# Substitutions in a minibinder against Protein ElaA

Target, Protein ElaA: MIHWQKIPFTELTTSQLYELLRLRVDVFVVEQTCPYPELDGKDCQDGVYHLIGTKDNEIIACARLLPAGTSYINVSIGRVATKGTARGDGLGHKLLSQALACCEELWPGETIDIGAQEHLTHFYQKHGFQVISDMYLEDDIPHVDMRLEK

Starting minibinder: GVEISEEEALEKVRRVLRVAFGRLTKEVVVRLLGRVAKVADLYLEEEELAEIYREYSVEEIVELPDELKEERGFSMEELLDELQDYMFVSSRQ

Modelled complex:
């Protein structure tokens, strides 16, 4: 059973913050062989929430929930990652469903934008997102922007 | 919509595999190959999967699902969903 928490930056314990950031670095920098400054200054901004999925006292899933105007003009979801040893059996779908439920609680009815890696567009489309841009490269990884309108 | 043809699913599976072999670490790729085998109802040990990783070119790997489909009978959309879920959801915002 995965325990889900939606937590603003100032309420994360130092252990939670460390383990959350370790998961993100392991996925976005190490697994994807992509050196870049993963800590981008947005984690601690007002209105930003961190979604954390925990199993067996271990953070295995995360997402960053951004209010309108922080990254996109609309609400956005970013830093969506799962721990490599916990992947499979629908974990990514569970994470995205939780992130969407959290966004609806925080910002009811708001349109949601994401920057999706292009090879995952079908995954996001299953949750109602639609492609709204041409492909672009971010840190040499193909992306498209996608939007969920309510 | 969310429905895709088997042909579209196959192209997306090829793209996922190409990304994996071109960018992800060996550990992740070997586990991903294990998920391909599982969907195709093939039992392979970790050493066998590691050997596939070492011996096959990316061009050979991206064609494996189509070859397996002819012999094993599975939905390419099911494979696509398994691979995308396994590769994590990776919005970098």

Nothing here is measured at the bench; structures and binding outcomes alike are computed predictions.

## 1. p.Gln84Glu

Binder Gln84 rests against target Leu120 and Phe123 and hydrogen-bonds to the backbones of His119 and Phe123. Does p.Gln84Glu help or harm binding?

Prediction: Neither, really, so the starting design remains the current lead. Glutamate loses the bond to target His119 but keeps the other contacts and adds His122. Its similar shape and polar tip probably let it stand in for glutamine.

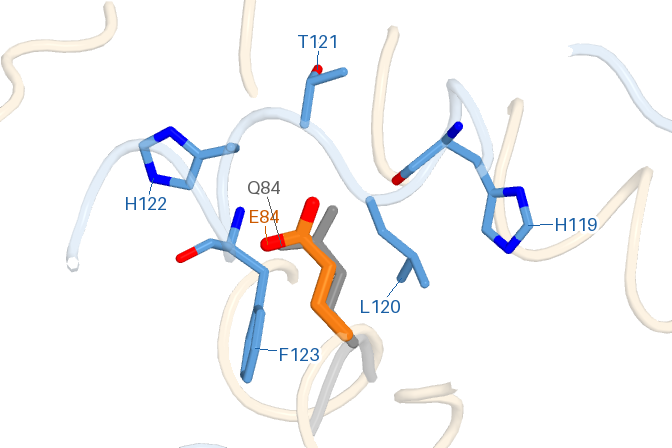
Binder p.Gln84Glu, with the old side chain gray, the new one orange and target His119 to Phe123 blue. These views use one predicted model apiece and draw its polar contacts as dashes; some don't hold up in repeat predictions, and the text doesn't count them.

## 2. p.Val89Gly

Binder Val89, late in helix 5, only grazes target Val80, Ala81, Leu120 and Tyr124. Does p.Val89Gly bind better or worse than the current lead?

Prediction: Better, and this mutant becomes the current lead. Glycine lightly brushes target Val27, Val80 and Ala81. The contacts offer no clear explanation, though removing a branched side chain may let the helix end settle more comfortably.

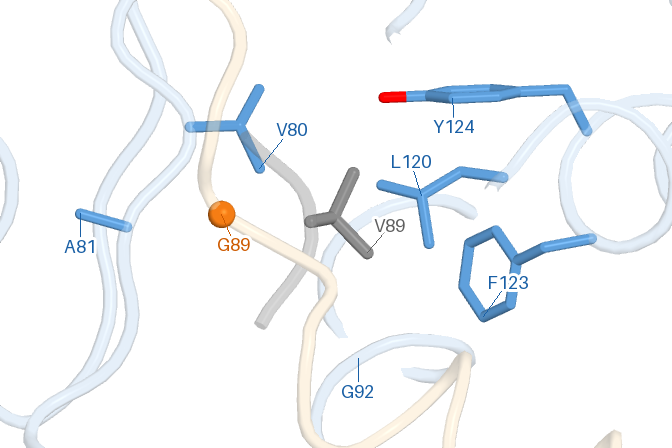
Binder p.Val89Gly near target Val80, Ala81, Leu120 and Tyr124.

## 3. p.Glu82Gln and p.Asp85His

Binder Glu82 lies near the like-charged target Asp89, while binder Asp85 hydrogen-bonds to the target backbone from Gly90 to His93. What happens to binding with p.Glu82Gln and p.Asp85His?

Prediction: It decreases sharply, and neither substitution is kept. The mutant cannot be placed reliably on the target, so its contacts are unknown. Losing the aspartate's bonds is a plausible cause, but the pair does not separate the two effects.

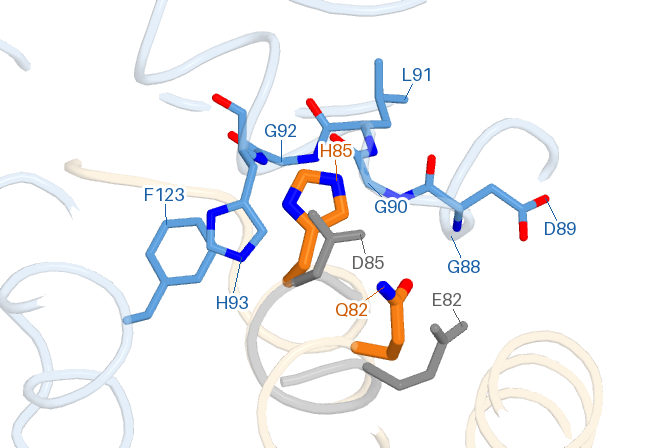
Binder p.Glu82Gln and p.Asp85His, laid onto the earlier design's pose, beside target Gly88 to His93.

## 4. p.Phe88Ser

Binder Phe88 nestles among target Val80, Gly92, Leu95, Leu96, Phe123 and Tyr124. Is p.Phe88Ser a gain or a loss for binding?

Prediction: Seemingly a wash, and the current lead stands. Serine retains only the contact with target Phe123. The contacts do not explain why shedding so much hydrophobic packing costs so little; perhaps the large ring is an imperfect fit.

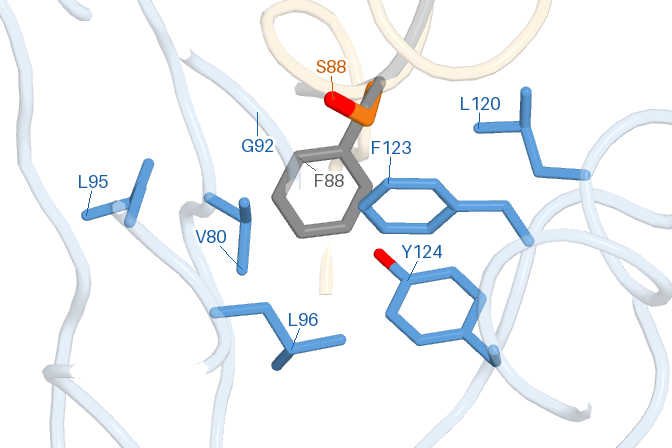
Binder p.Phe88Ser among target Val80, Leu95, Leu96, Phe123 and Tyr124.

## 5. p.Asp85His and p.Gln93Asn

Binder Asp85 bonds to the target backbone from Gly90 to His93, and the binder's terminal Gln93 touches target Arg64, Tyr72 and Gly78. Do p.Asp85His and p.Gln93Asn help or harm binding?

Prediction: They harm it badly and are dropped. Binder Asn93 still reaches target Arg64 and Tyr72 and adds bonds to the Ile77 and Arg79 backbones. Binder His85 keeps only the bond to target Gly90, and the salt bridges from binder Arg35 and Lys38 to target Asp89 disappear. Histidine is the likelier culprit, although it is not tested alone.

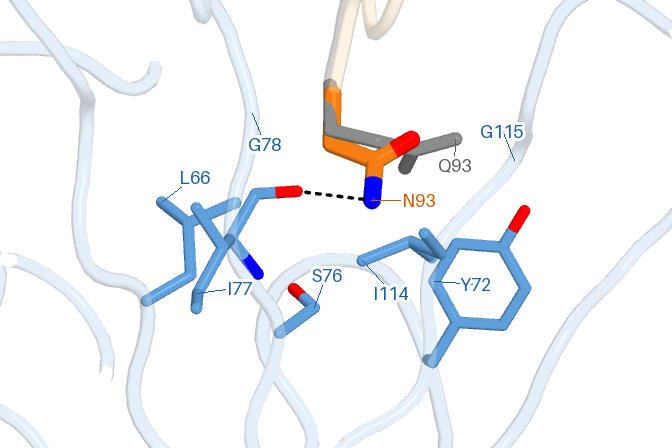
Binder p.Gln93Asn near target Tyr72, Ile77 and Gly78.

## 6. p.Ile4His

Ile4, in the binder's opening loop, leans on target His122. Does p.Ile4His bind better or worse than the current lead?

Prediction: Far worse, so isoleucine stays. Histidine still touches target His122 and even hydrogen-bonds to it, so local contacts do not explain the drop. Elsewhere, binder Arg23, Arg31 and Arg35 lose contacts with target Asp139, Thr85 and Asp89 respectively, which may reflect a wider shift.

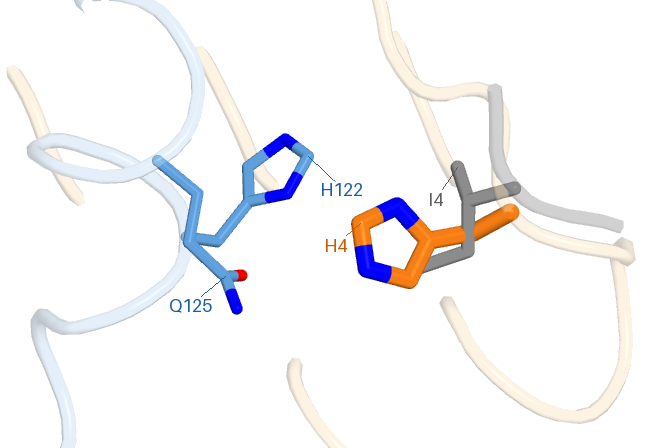
Binder p.Ile4His beside target His122 and Gln125.

## 7. p.Gln84Val

Binder Gln84 reaches from helix 5 to hydrogen-bond with the backbones of target His119 and Phe123. What happens to binding with p.Gln84Val?

Prediction: It falls steeply, and glutamine is retained. Valine sits against target Leu120 and Phe123, but its side chain cannot hydrogen-bond, and the salt bridges to target Asp89 also go. Since glutamate is tolerated, a polar tip reaching the Phe123 backbone seems to matter.

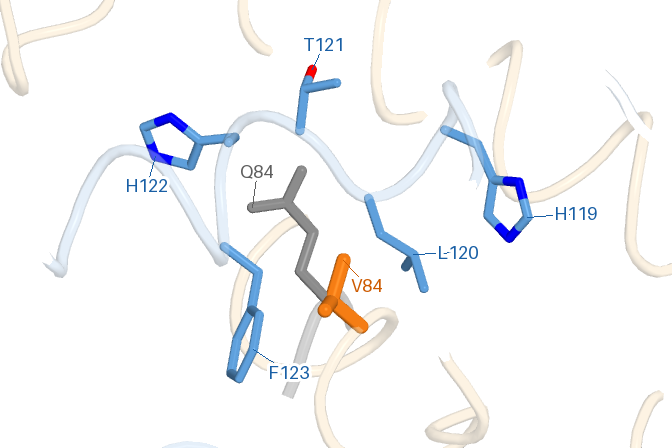
Binder p.Gln84Val beside target His119 to Phe123.

## 8. p.Gln84Arg

The same binder Gln84 also fits against target Leu120 and Phe123. Is p.Gln84Arg a gain or a loss for binding?

Prediction: Seemingly a heavy loss, leaving the current lead unchanged. No dependable bound arrangement emerges. Polarity alone is apparently not enough: arginine may be too long, or its positive charge unwelcome near target Lys126.

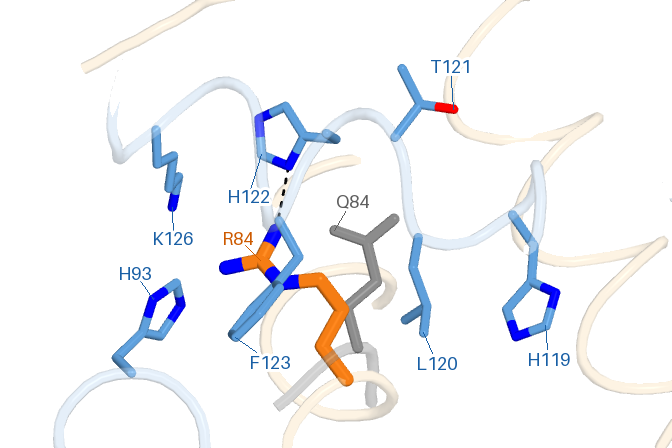
Binder p.Gln84Arg with target His93, His119 to Phe123 and Lys126.

## 9. p.Tyr86Gln

Binder Tyr86, on helix 5, lies against Arg87 in a target loop. Does p.Tyr86Gln help or harm binding?

Prediction: It harms binding and is set aside. A hydrogen bond from the binder's backbone replaces the packing against target Arg87, and the salt bridges to target Asp89 are lost. An aromatic face probably suits arginine's flat, charged group better than a flexible amide does.

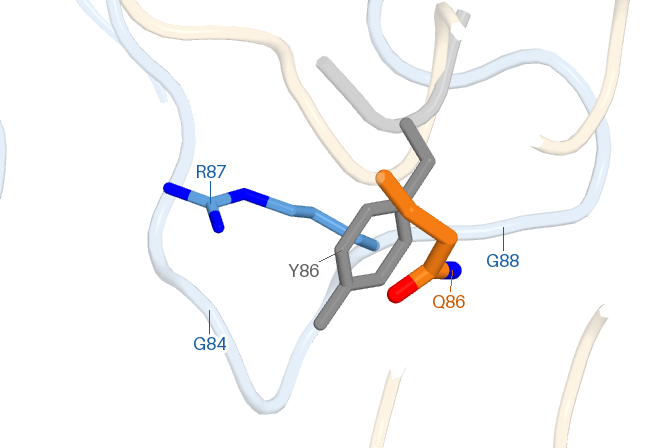
Binder p.Tyr86Gln near target Gly84, Arg87 and Gly88.

## 10. p.Ile4Asn and p.Arg92Met

Binder Ile4 touches target His122. In the binder's tail, Arg92 forms a salt bridge with target Asp139, bonds to Gln32 and Arg79, and lies against Phe28 and Tyr36. Is binding better or worse with p.Ile4Asn and p.Arg92Met?

Prediction: Worse, so both are discarded. Binder Asn4 makes no lasting target contact, and Met92 touches target Ile77 in place of arginine's partners. The lost nonpolar contact, the lost charge pairing or both could be responsible.

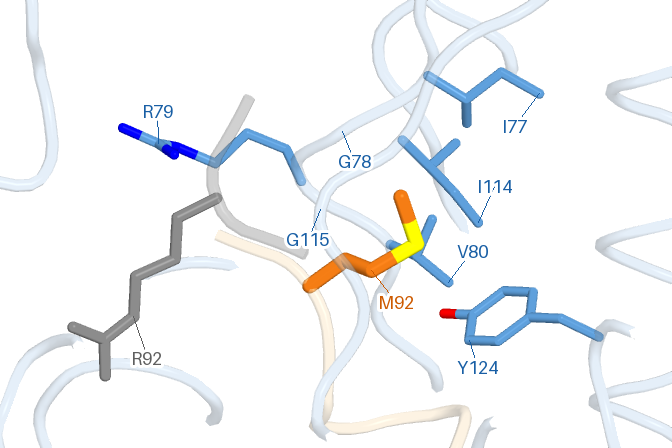
Binder p.Arg92Met, with the old binder laid onto the new pose, near target Ile77 to Val80.

## 11. p.Asp85Met

Binder Asp85 hydrogen-bonds to target Gly90, Leu91, Gly92 and His93, where a loop turns into a helix. What happens to binding with p.Asp85Met?

Prediction: It decreases greatly, and aspartate stays. Methionine touches target Gly90, Gly92 and His93 but makes none of those bonds. The start of a helix exposes backbone NH groups that welcome a carboxylate, which would account for this result and fit both mutants carrying p.Asp85His.

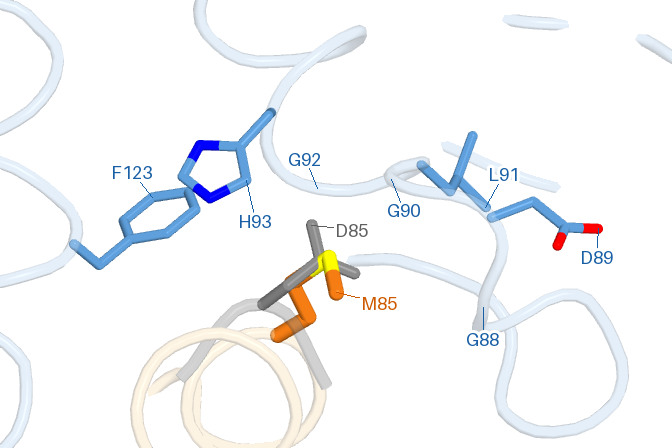
Binder p.Asp85Met beside target Gly88 to His93 and Phe123.

## 12. p.Val2Glu and p.Gly89Tyr

Binder Val2 rests on target Gln125 and Lys126, while binder Gly89 skims target Val27, Val80 and Ala81. Are p.Val2Glu and p.Gly89Tyr together a gain or a loss for binding?

Prediction: Seemingly a loss, and neither is carried forward. Binder Glu2 only just reaches target His122. Binder Tyr89 meets target Val27, Gln32 and Arg87 and hydrogen-bonds to Glu31, Arg87 and Tyr124. Lost packing at position 2 or crowding at position 89 may outweigh these additions.

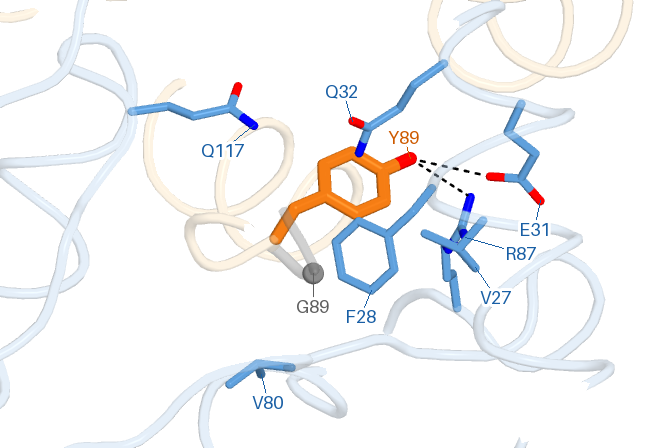
Binder p.Gly89Tyr among target Val27, Glu31, Gln32 and Arg87.

## 13. p.Tyr86Phe and p.Phe88Val

Binder Tyr86 contacts target Arg87, and binder Phe88 occupies the hydrophobic patch around target Leu95, Leu96 and Phe123. Do p.Tyr86Phe and p.Phe88Val help or harm binding?

Prediction: They help, and both join p.Val89Gly in the current lead. Binder Phe86 keeps a ring against target Arg87, suggesting the hydroxyl is dispensable, while binder Val88 touches only target Phe123. A smaller nonpolar side chain may seat more easily, but neither substitution can be credited alone.

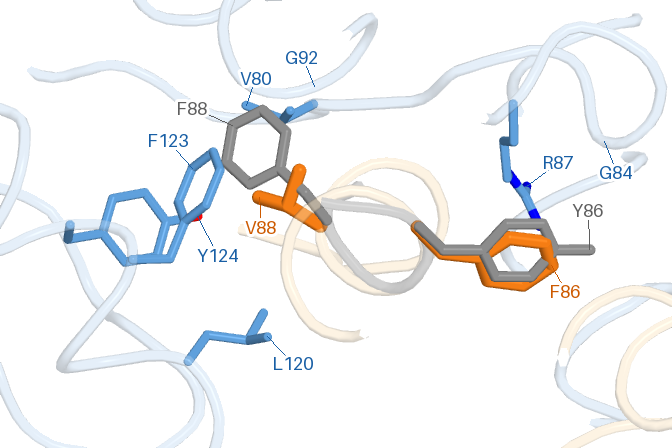
Binder p.Tyr86Phe and p.Phe88Val with target Val80, Arg87, Phe123 and Tyr124.

## 14. p.Val88Glu

Binder Val88 now sits against target Phe123. Does p.Val88Glu bind better or worse than the current lead?

Prediction: Much worse, so valine remains. Glutamate is found away from target Phe123, beside Val27, forming a salt bridge with Arg87 but approaching the like-charged Glu31. Since neutral serine is tolerated in an earlier lead, the likely problem is a charge that the hydrophobic patch cannot accommodate.

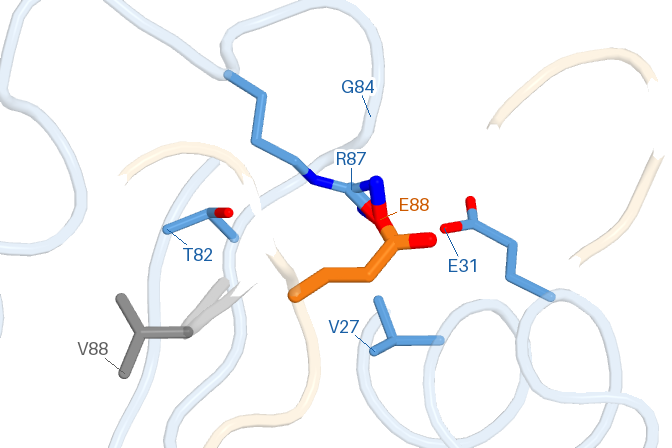
Binder p.Val88Glu, with the old binder laid onto the new pose, near target Val27, Glu31 and Arg87.

## 15. p.Ser90Val

Binder Ser90, at the end of helix 5, hydrogen-bonds through its backbone to target Gln32. What happens to binding with p.Ser90Val?

Prediction: It increases, and this mutant becomes the current lead. Valine trades that bond for packing against target Val27 and Arg87. Binder Ser91 and Arg92 gain contacts with target Gln117, and binder Asp85 recovers a bond to target Gly90 lost in mutant 13. The added nonpolar contact may steady the helix end and tail.

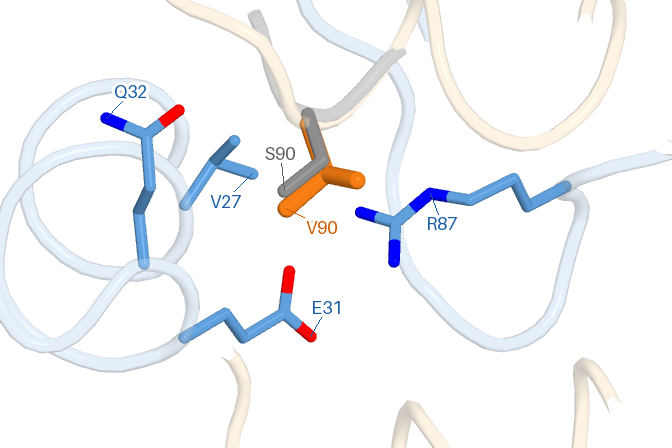
Binder p.Ser90Val among target Val27, Glu31, Gln32 and Arg87.

## What does ElaA want from a binder?

The best design overall is mutant 15: GVEISEEEALEKVRRVLRVAFGRLTKEVVVRLLGRVAKVADLYLEEEELAEIYREYSVEEIVELPDELKEERGFSMEELLDELQDFMVGVSRQ

It carries p.Tyr86Phe, p.Phe88Val, p.Val89Gly and p.Ser90Val, and is predicted to bind far better than the start, with a confidently modelled interface.

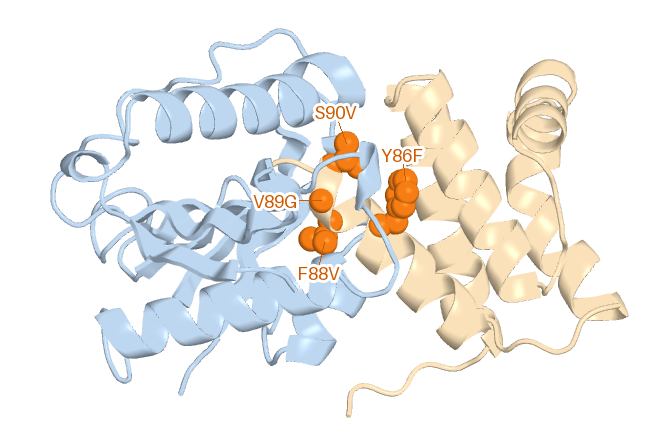
The whole final complex, with the target pale blue, the binder pale orange and side chains that differ from the start as orange spheres.

The predictions favor an interface built around binder helix 5. Its polar anchors appear to be Asp85, facing the target backbone from Gly90 to His93, and Gln84, reaching the backbone of target Phe123, with glutamate an acceptable replacement for the glutamine. Around them, the favored binder has an aromatic ring at 86 against target Arg87, a compact uncharged residue at 88 against target Phe123, glycine at 89, and valine at 90 against target Val27 and Arg87.

Beyond that helix, the predictions favor keeping binder Ile4 against target His122. They also lean toward nonpolar binder Val2 near target Gln125 and positive binder Arg92 near target Asp139, though both are changed only in pairs. They argue against histidine at binder position 4, valine or arginine at 84, losing the carboxylate at 85 or the ring at 86, and placing a negative charge at 88.